The target is the cytotoxic translational repressor of a toxin-antitoxin stability system from Clostridia.

Target sequence: MTRRFRSTRKFDKQFKQLTSKTFKQAQKTIEIFMSDPTHPSLRYKKIQGTDNFYEISVNMSIRIIIEITIEASDQINTLYIIGTHDDVFPPK

Starting nanobody, numbered sequentially along the chain: QVQLQESGGGLVQPGSSLRLSCAASGFTFEDHHMAWVRQAPGKGPEWVSSISGEGVVTWYATSVKGRFSISRDNPSKTLYLQMNSLRPEDSAVYYCARALELGPDGRIDYRGQGTQVTVSS

The two are predicted to dock like this:
């Protein structure tokens, strides 16, 4: 199963609005997630009450929400939204 | 019809810089992830870098990280690759590509004809 990565337009716009420090932290977090989703700094977990949304932590306050879908046996990981916990939870 | 046209390649000495450009047409540029892929003679294609549609998510092969910089200008429908501190092992044909996904496993549905970069002393 190949892991593939996309982003939404909403995610990209939210990412542009981050402070310079948080932007760099988020870039590092995404790079770690793309190469090693088991890295403990991610605090990667499924979001309770959803079918296919997961979260990773950028820092103490900022989260990235990831939607996982399957296409032709490949796992598609979509960077869905980014923001504070209250801003992104629950997703949708 | 999707068209991708690369330019900016050339013959340079080690340590030099080059900036590659890719003019895109025939699709809504900002809706698509883009990539640079290179191929040296007698070798398979090698993913170099990816960029998301709005230009904020970037990813680089370890062999080029810190030396190369991918960017895009959506109003002009142009993708760029700034290549600094060039080495002989960077010699290849460089292809601009439209990608469904980011990263080395991202699927490519269109690529251009390529531009030759040659780094030799």
């Amino acid at each position: 199963m190949t892991r593939r990565f996309r982003s939404t337009r909403k995610f990209d716009k939210q990412f542009k609005q981050l402070t310079s420090k948080t932007f760099k932290q988020a870039q590092k977090t995404i790079e770690i997630f793309m190469s090693d989703p088991t890295h403990p700094s991610l605090r990667y977990k499924k979001i309770q009450g959803t079918d296919n949304f997961y979260e990773i932590s950028v820092n103490m306050s900022i989260r990235i929400i990831i939607e996982i879908t399957i296409e032709a046996s490949d796992q598609i990981n979509t960077l869905y939204i980014i923001g504070t916990h209250d801003d992104v939870f629950p997703p949708k | 019809q999707v068209q991708l046209q690369e330019s900016g390649g050339g013959l340079v000495q080690p340590g030099s810089s080059l900036r590659l450009s890719c003019a895109a047409s025939g699709f809504t540029f900002e809706d698509h992830h883009m990539a640079w892929v290179r191929q040296a003679p007698g070798k398979g294609p090698e993913w170099v870098s990816s960029i998301s549609g709005e230009g904020v998510v970037t990813w680089y092969a370890t062999s080029v990280k810190g030396r190369f910089s991918i960017s895009r200008d959506n109003p002009s429908k142009t993708l760029y690759l700034q290549m600094n501190s060039l080495r002989p092992e960077d010699s290849a044909v460089y292809y601009c590509a439209r990608a469904l996904e980011l990263g080395p496993d991202g699927r490519i549905d269109y690529r251009g004809q390529g531009t030759q970069v040659t780094v030799s002393s």

All structures and outcomes described here are computed predictions, and none comes from an experiment.

What does G106Q, in the binder's CDR3, do to the starting design?

Result: The swap is predicted to be strongly deleterious. The glycine only grazes target R4, and with glutamine the binder cannot be placed reliably. So faint a contact explains little; the loop may need glycine's flexibility or small size.

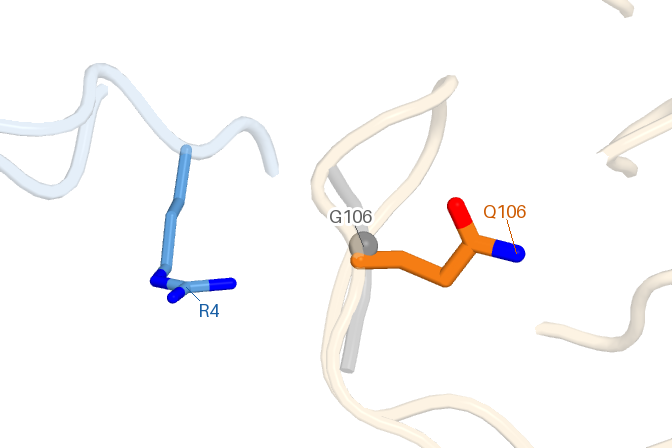
G106Q near target R4, with the old side chain in gray, the new one in orange and target residues in blue. Here and below, any dashes link polar atoms that lie close in one sampled model; the discussion ignores those that don't recur across predictions.

How does the binder fare with L102R, also in CDR3?

Result: It underperforms badly in silico. Binder L102 makes a backbone-to-backbone hydrogen bond with target F5, while the variant yields no dependable complex. Arginine could form that bond too, so its charge or length is the likelier problem beside this arginine-rich target strand.

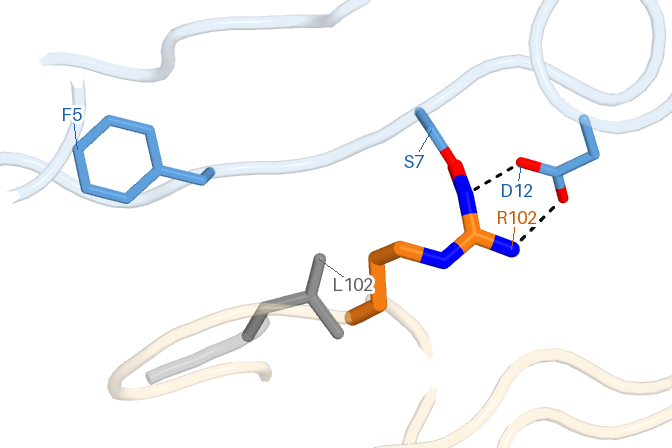
L102R with target F5, S7 and D12.

What about G53P + T58A + L100Y + R107G, across CDR2 and CDR3?

Result: The set is predicted to be highly deleterious, leaving no credible binding mode. Binder G53, T58 and L100 only brush the target, whereas R107 lies against target R4 and forms a salt bridge with E71. Losing that bridge may matter, but no swap is isolated here.

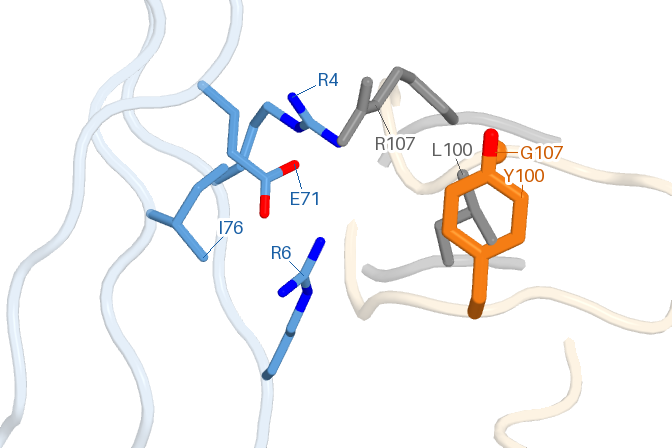
R107G + L100Y with target R4, R6, E71 and I76.

How does S52F + G53S + V57Y + R107K compare, in the same loops?

Result: This variant greatly underperforms in silico, and its placement is uncertain. Originally, binder S52 hydrogen-bonds to target D12 and binder V57 rests on target F15. Aromatic rings might crowd those sites, though the other swaps could also be responsible.

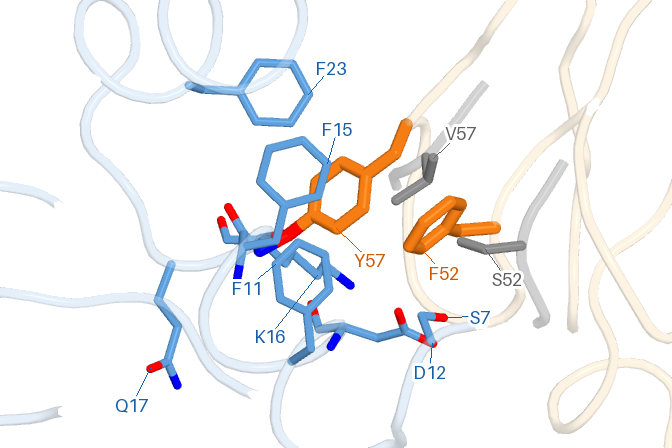
V57Y + S52F amid target residues including F11, D12 and F15.

What follows from W59Y in CDR2 combined with L100D + E101Y + D105T in CDR3?

Result: The combination is predicted to be deleterious. Binder Y59 still touches target M34 but loses F5. Binder Y101 gives up salt bridges to target R4 and R6, gaining contact with I76 and a hydrogen bond to E71, while binder R107 loses its bridge to that same glutamate. Binder T105 adds a hydrogen bond to the backbone of target R3, and binder D100 stays peripheral. The lost charge pairs plausibly outweigh the gains.

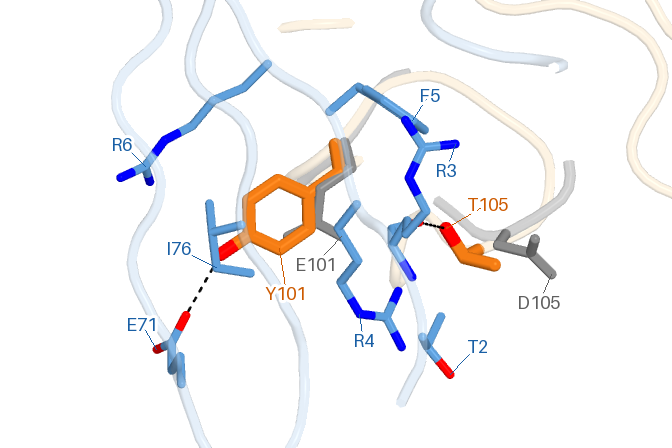
E101Y + D105T with target T2 through R6, E71 and I76.

What does the CDR3 swap R107L do alone?

Result: A strongly deleterious effect is predicted, with no trustworthy bound structure. Binder R107 sits near the like charges of target R4 and R6, but it also pairs with target E71. Leucine removes both repulsion and attraction, and the outcome suggests that the attraction matters more.

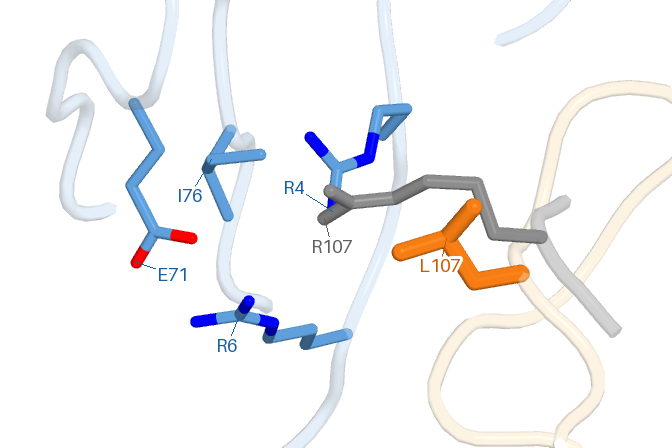
R107L beside target R4, R6, E71 and I76.

Where does D31I + H33P + V57G + L100Y, spanning all three CDRs, land?

Result: It underperforms by a wide margin in silico and finds no convincing placement. Isoleucine cannot keep binder D31's salt bridge to target R9, and glycine removes the side chain that meets target F15. Proline might also distort CDR1, but these effects cannot be separated.

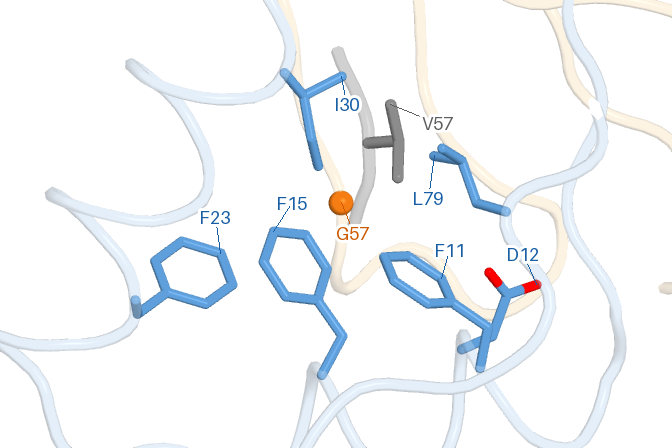
V57G among target residues including F11, F15 and I30.

What happens with just V57A in CDR2?

Result: Even this small trim is predicted to be highly deleterious. Valine leans on target F15, and with alanine the complex is no longer well defined. The position appears to need nonpolar bulk. The starting design remains the incumbent.

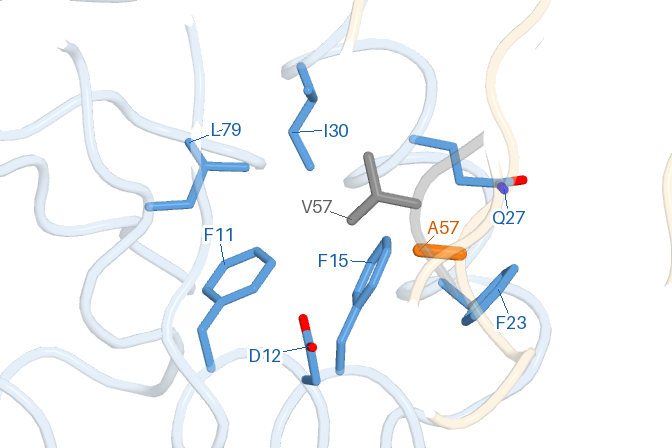
V57A with target residues including F11, F15, I30 and L79.

How does the CDR2 charge reversal E54R play out?

Result: The variant underperforms severely in silico, without a reliable interface. Binder E54 forms a salt bridge with target K16 and contacts D12, including through a backbone hydrogen bond. Arginine probably meets repulsion from a target helix that carries R9, K13 and K16.

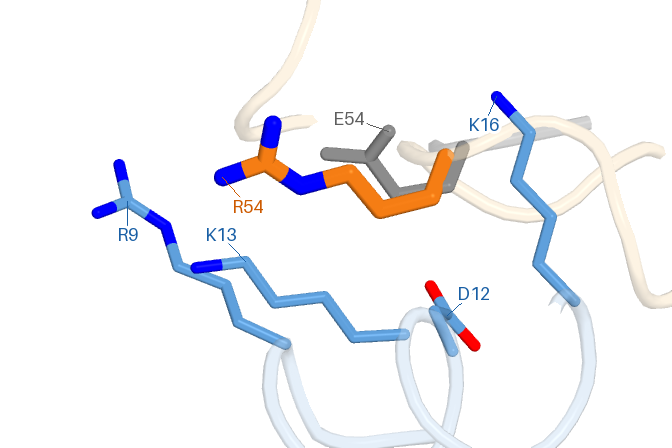
E54R facing target R9, D12, K13 and K16.

And V56A, nearby in CDR2?

Result: This swap is predicted to be beneficial, and the variant becomes the incumbent. Alanine keeps valine's contacts with target D12, F15 and K16 but no longer reaches F23. A lost contact does not itself explain the gain; perhaps the smaller side chain lets the loop settle more comfortably against the helix.

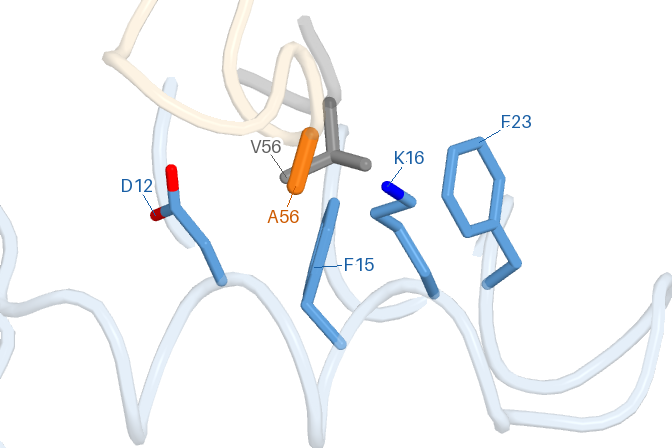
V56A against target D12, F15, K16 and F23.

With A56 carried forward, what does L100T do in CDR3?

Result: It greatly underperforms the incumbent in silico. Binder L100 hardly reaches target R6, yet threonine leaves the binding mode unresolved. The contacts do not account for this, though leucine may support the loop's own shape.

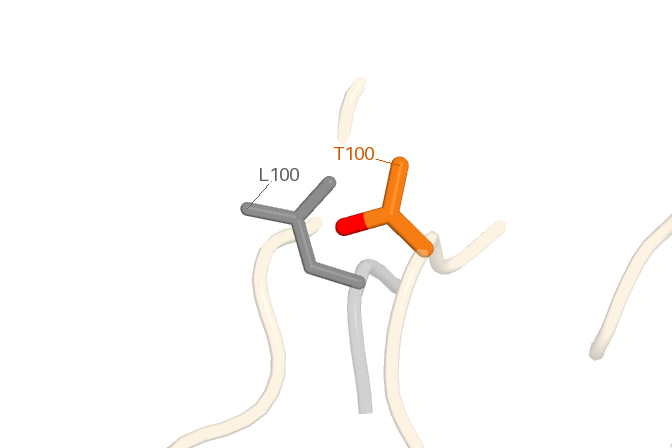
L100T, with no target residue close enough to be drawn.

What comes of E54K + G55Y + W59G + E101M, in CDR2 and CDR3?

Result: Together they are predicted to be strongly deleterious, and no dependable complex emerges. In the incumbent, binder E54 pairs with target R9 and K16, binder E101 with target R6, and binder W59 covers target F5 and M34. Removing both acids and the ring may cost too much, although the blame cannot be divided.

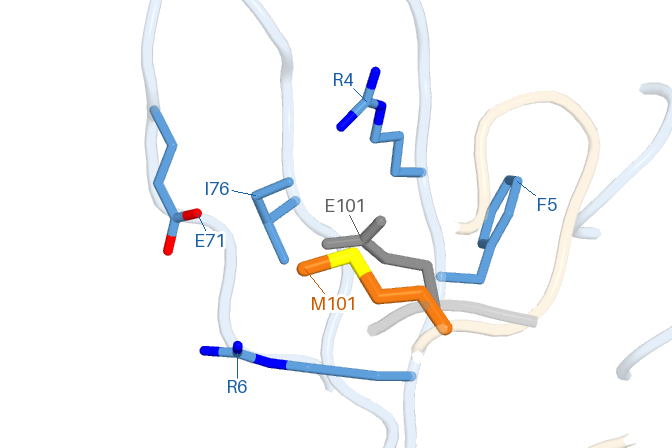
E101M near target R4, F5, R6, E71 and I76.

How does CDR2 respond to G53Y?

Result: The variant outperforms in silico and takes over as incumbent. Where glycine merely skims target D12, tyrosine spreads over S7, T8, R9 and D12, with a backbone hydrogen bond to D12. Binder E30 also gains a backbone hydrogen bond to target R9, while some contacts with target K16 and F11 disappear. The ring seems to fill unused space where the target's strand leads into its helix.

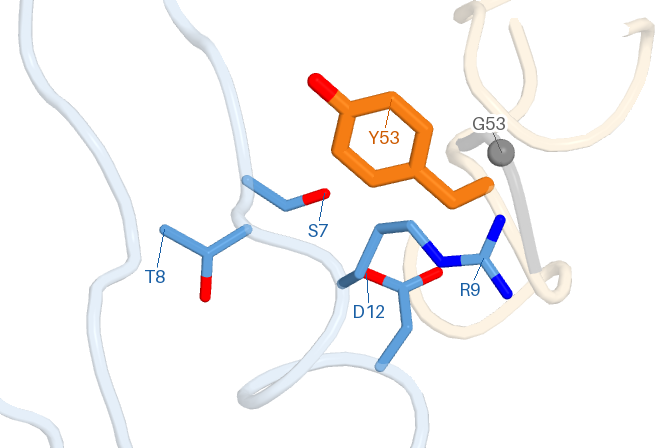
G53Y alongside target S7, T8, R9 and D12.

Starting from Y53 and A56, what is the effect of Y53R?

Result: The prediction is strongly deleterious. Arginine gains a salt bridge to target D12 and a hydrogen bond to the backbone of S7, but it lies close to the positive charge of target R9, and binder E30 loses its hold on that residue. Repulsion and reduced packing may outweigh the new bridge.

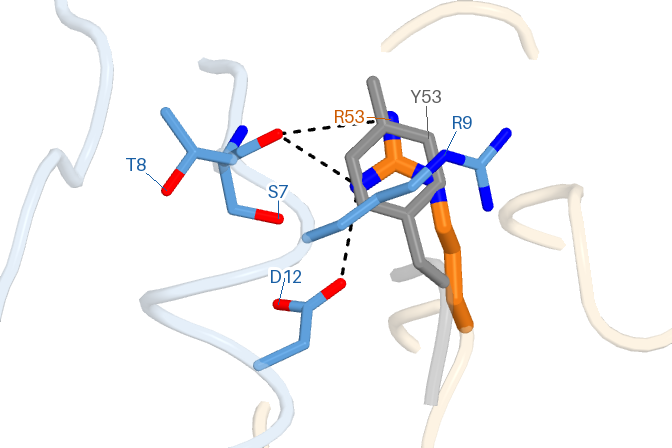
Y53R with target S7, T8, R9 and D12.

What about Y53N at the same site?

Result: Asparagine underperforms tyrosine heavily in silico and gives no clear bound arrangement. A short polar side chain presumably cannot replace the ring's broad contact with target S7, T8, R9 and D12, so the binder keeps Y53.

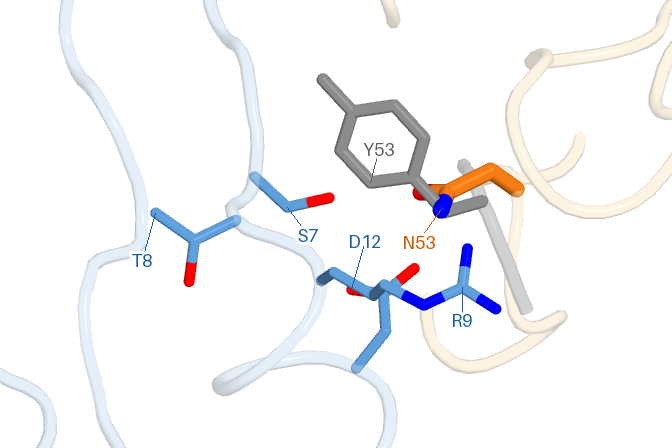
Y53N near target S7, T8, R9 and D12.

How does H33F + E54I + V57I + W59L, in CDR1 and CDR2, fare?

Result: The set is predicted to be beneficial and is carried forward. Binder F33 stays against target R6 and S7 without histidine's hydrogen bond. Binder I54 gives up salt bridges to target R9 and K16 but lies along D12, K13 and K16, with backbone hydrogen bonds to D12 and K16. Binder I57 meets target F11 and F15, whereas the incumbent's valine touches target I30. Binder L59 retains target M34 but loses F5, and binder T58 gains a backbone hydrogen bond to target Q27. A closer nonpolar fit may explain the gain, though no single swap can be credited.

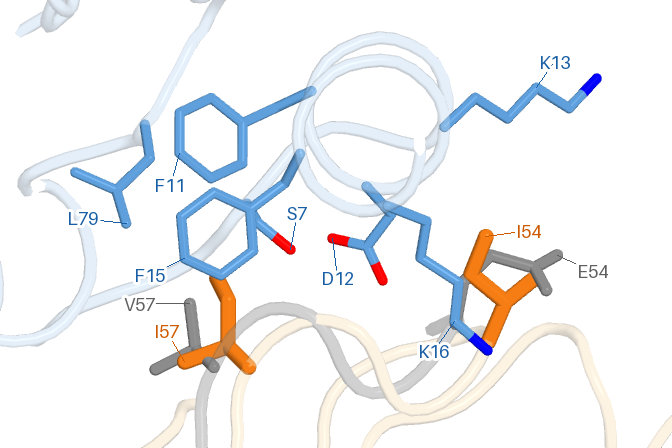
E54I + V57I with target residues including F11, D12, K13, F15 and K16.

The best design overall carries H33F + G53Y + E54I + V56A + V57I + W59L and far outperforms the start in silico, with a confidently predicted interface.

Final sequence: QVQLQESGGGLVQPGSSLRLSCAASGFTFEDHFMAWVRQAPGKGPEWVSSISYIGAITLYATSVKGRFSISRDNPSKTLYLQMNSLRPEDSAVYYCARALELGPDGRIDYRGQGTQVTVSS

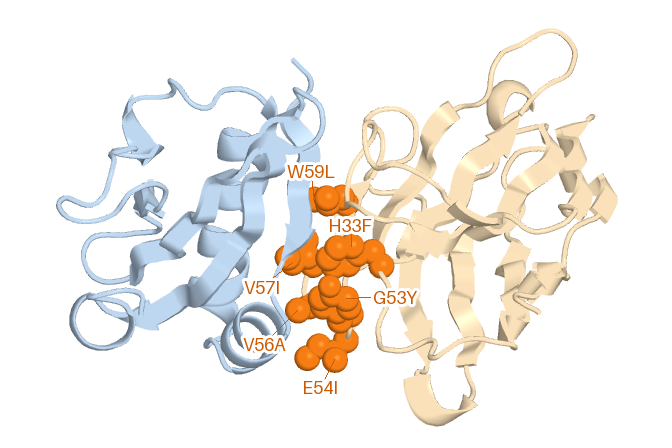
The whole final complex, with the target in pale blue, the binder in pale orange and side chains that differ from the start as orange spheres.

Against the target helix bearing R9 to K16, the predictions favor a closely fitted CDR2: tyrosine at binder position 53, a small alanine at 56, and valine or isoleucine at 57. Position 54 accepts glutamate or isoleucine, so its salt bridges appear dispensable. Binder F33, I54, I57 and L59 are supported only as a group.

Along the target strand containing R4 to R6, they favor the original CDR3. Binder E101 pairs with target R6, binder L102 bonds to the backbone of target F5, and binder R107 pairs with target E71. Elsewhere, binder D31, S52 and K65 keep polar links to target R9, D12 and E31, respectively, though none is varied alone.

In the binder, the predictions argue against positive charge at 53, 54 or 102, asparagine at 53, shrinking 57 and replacing R107. They also favor keeping L100 and G106, where the single swaps tried are costly despite minimal contact with the target.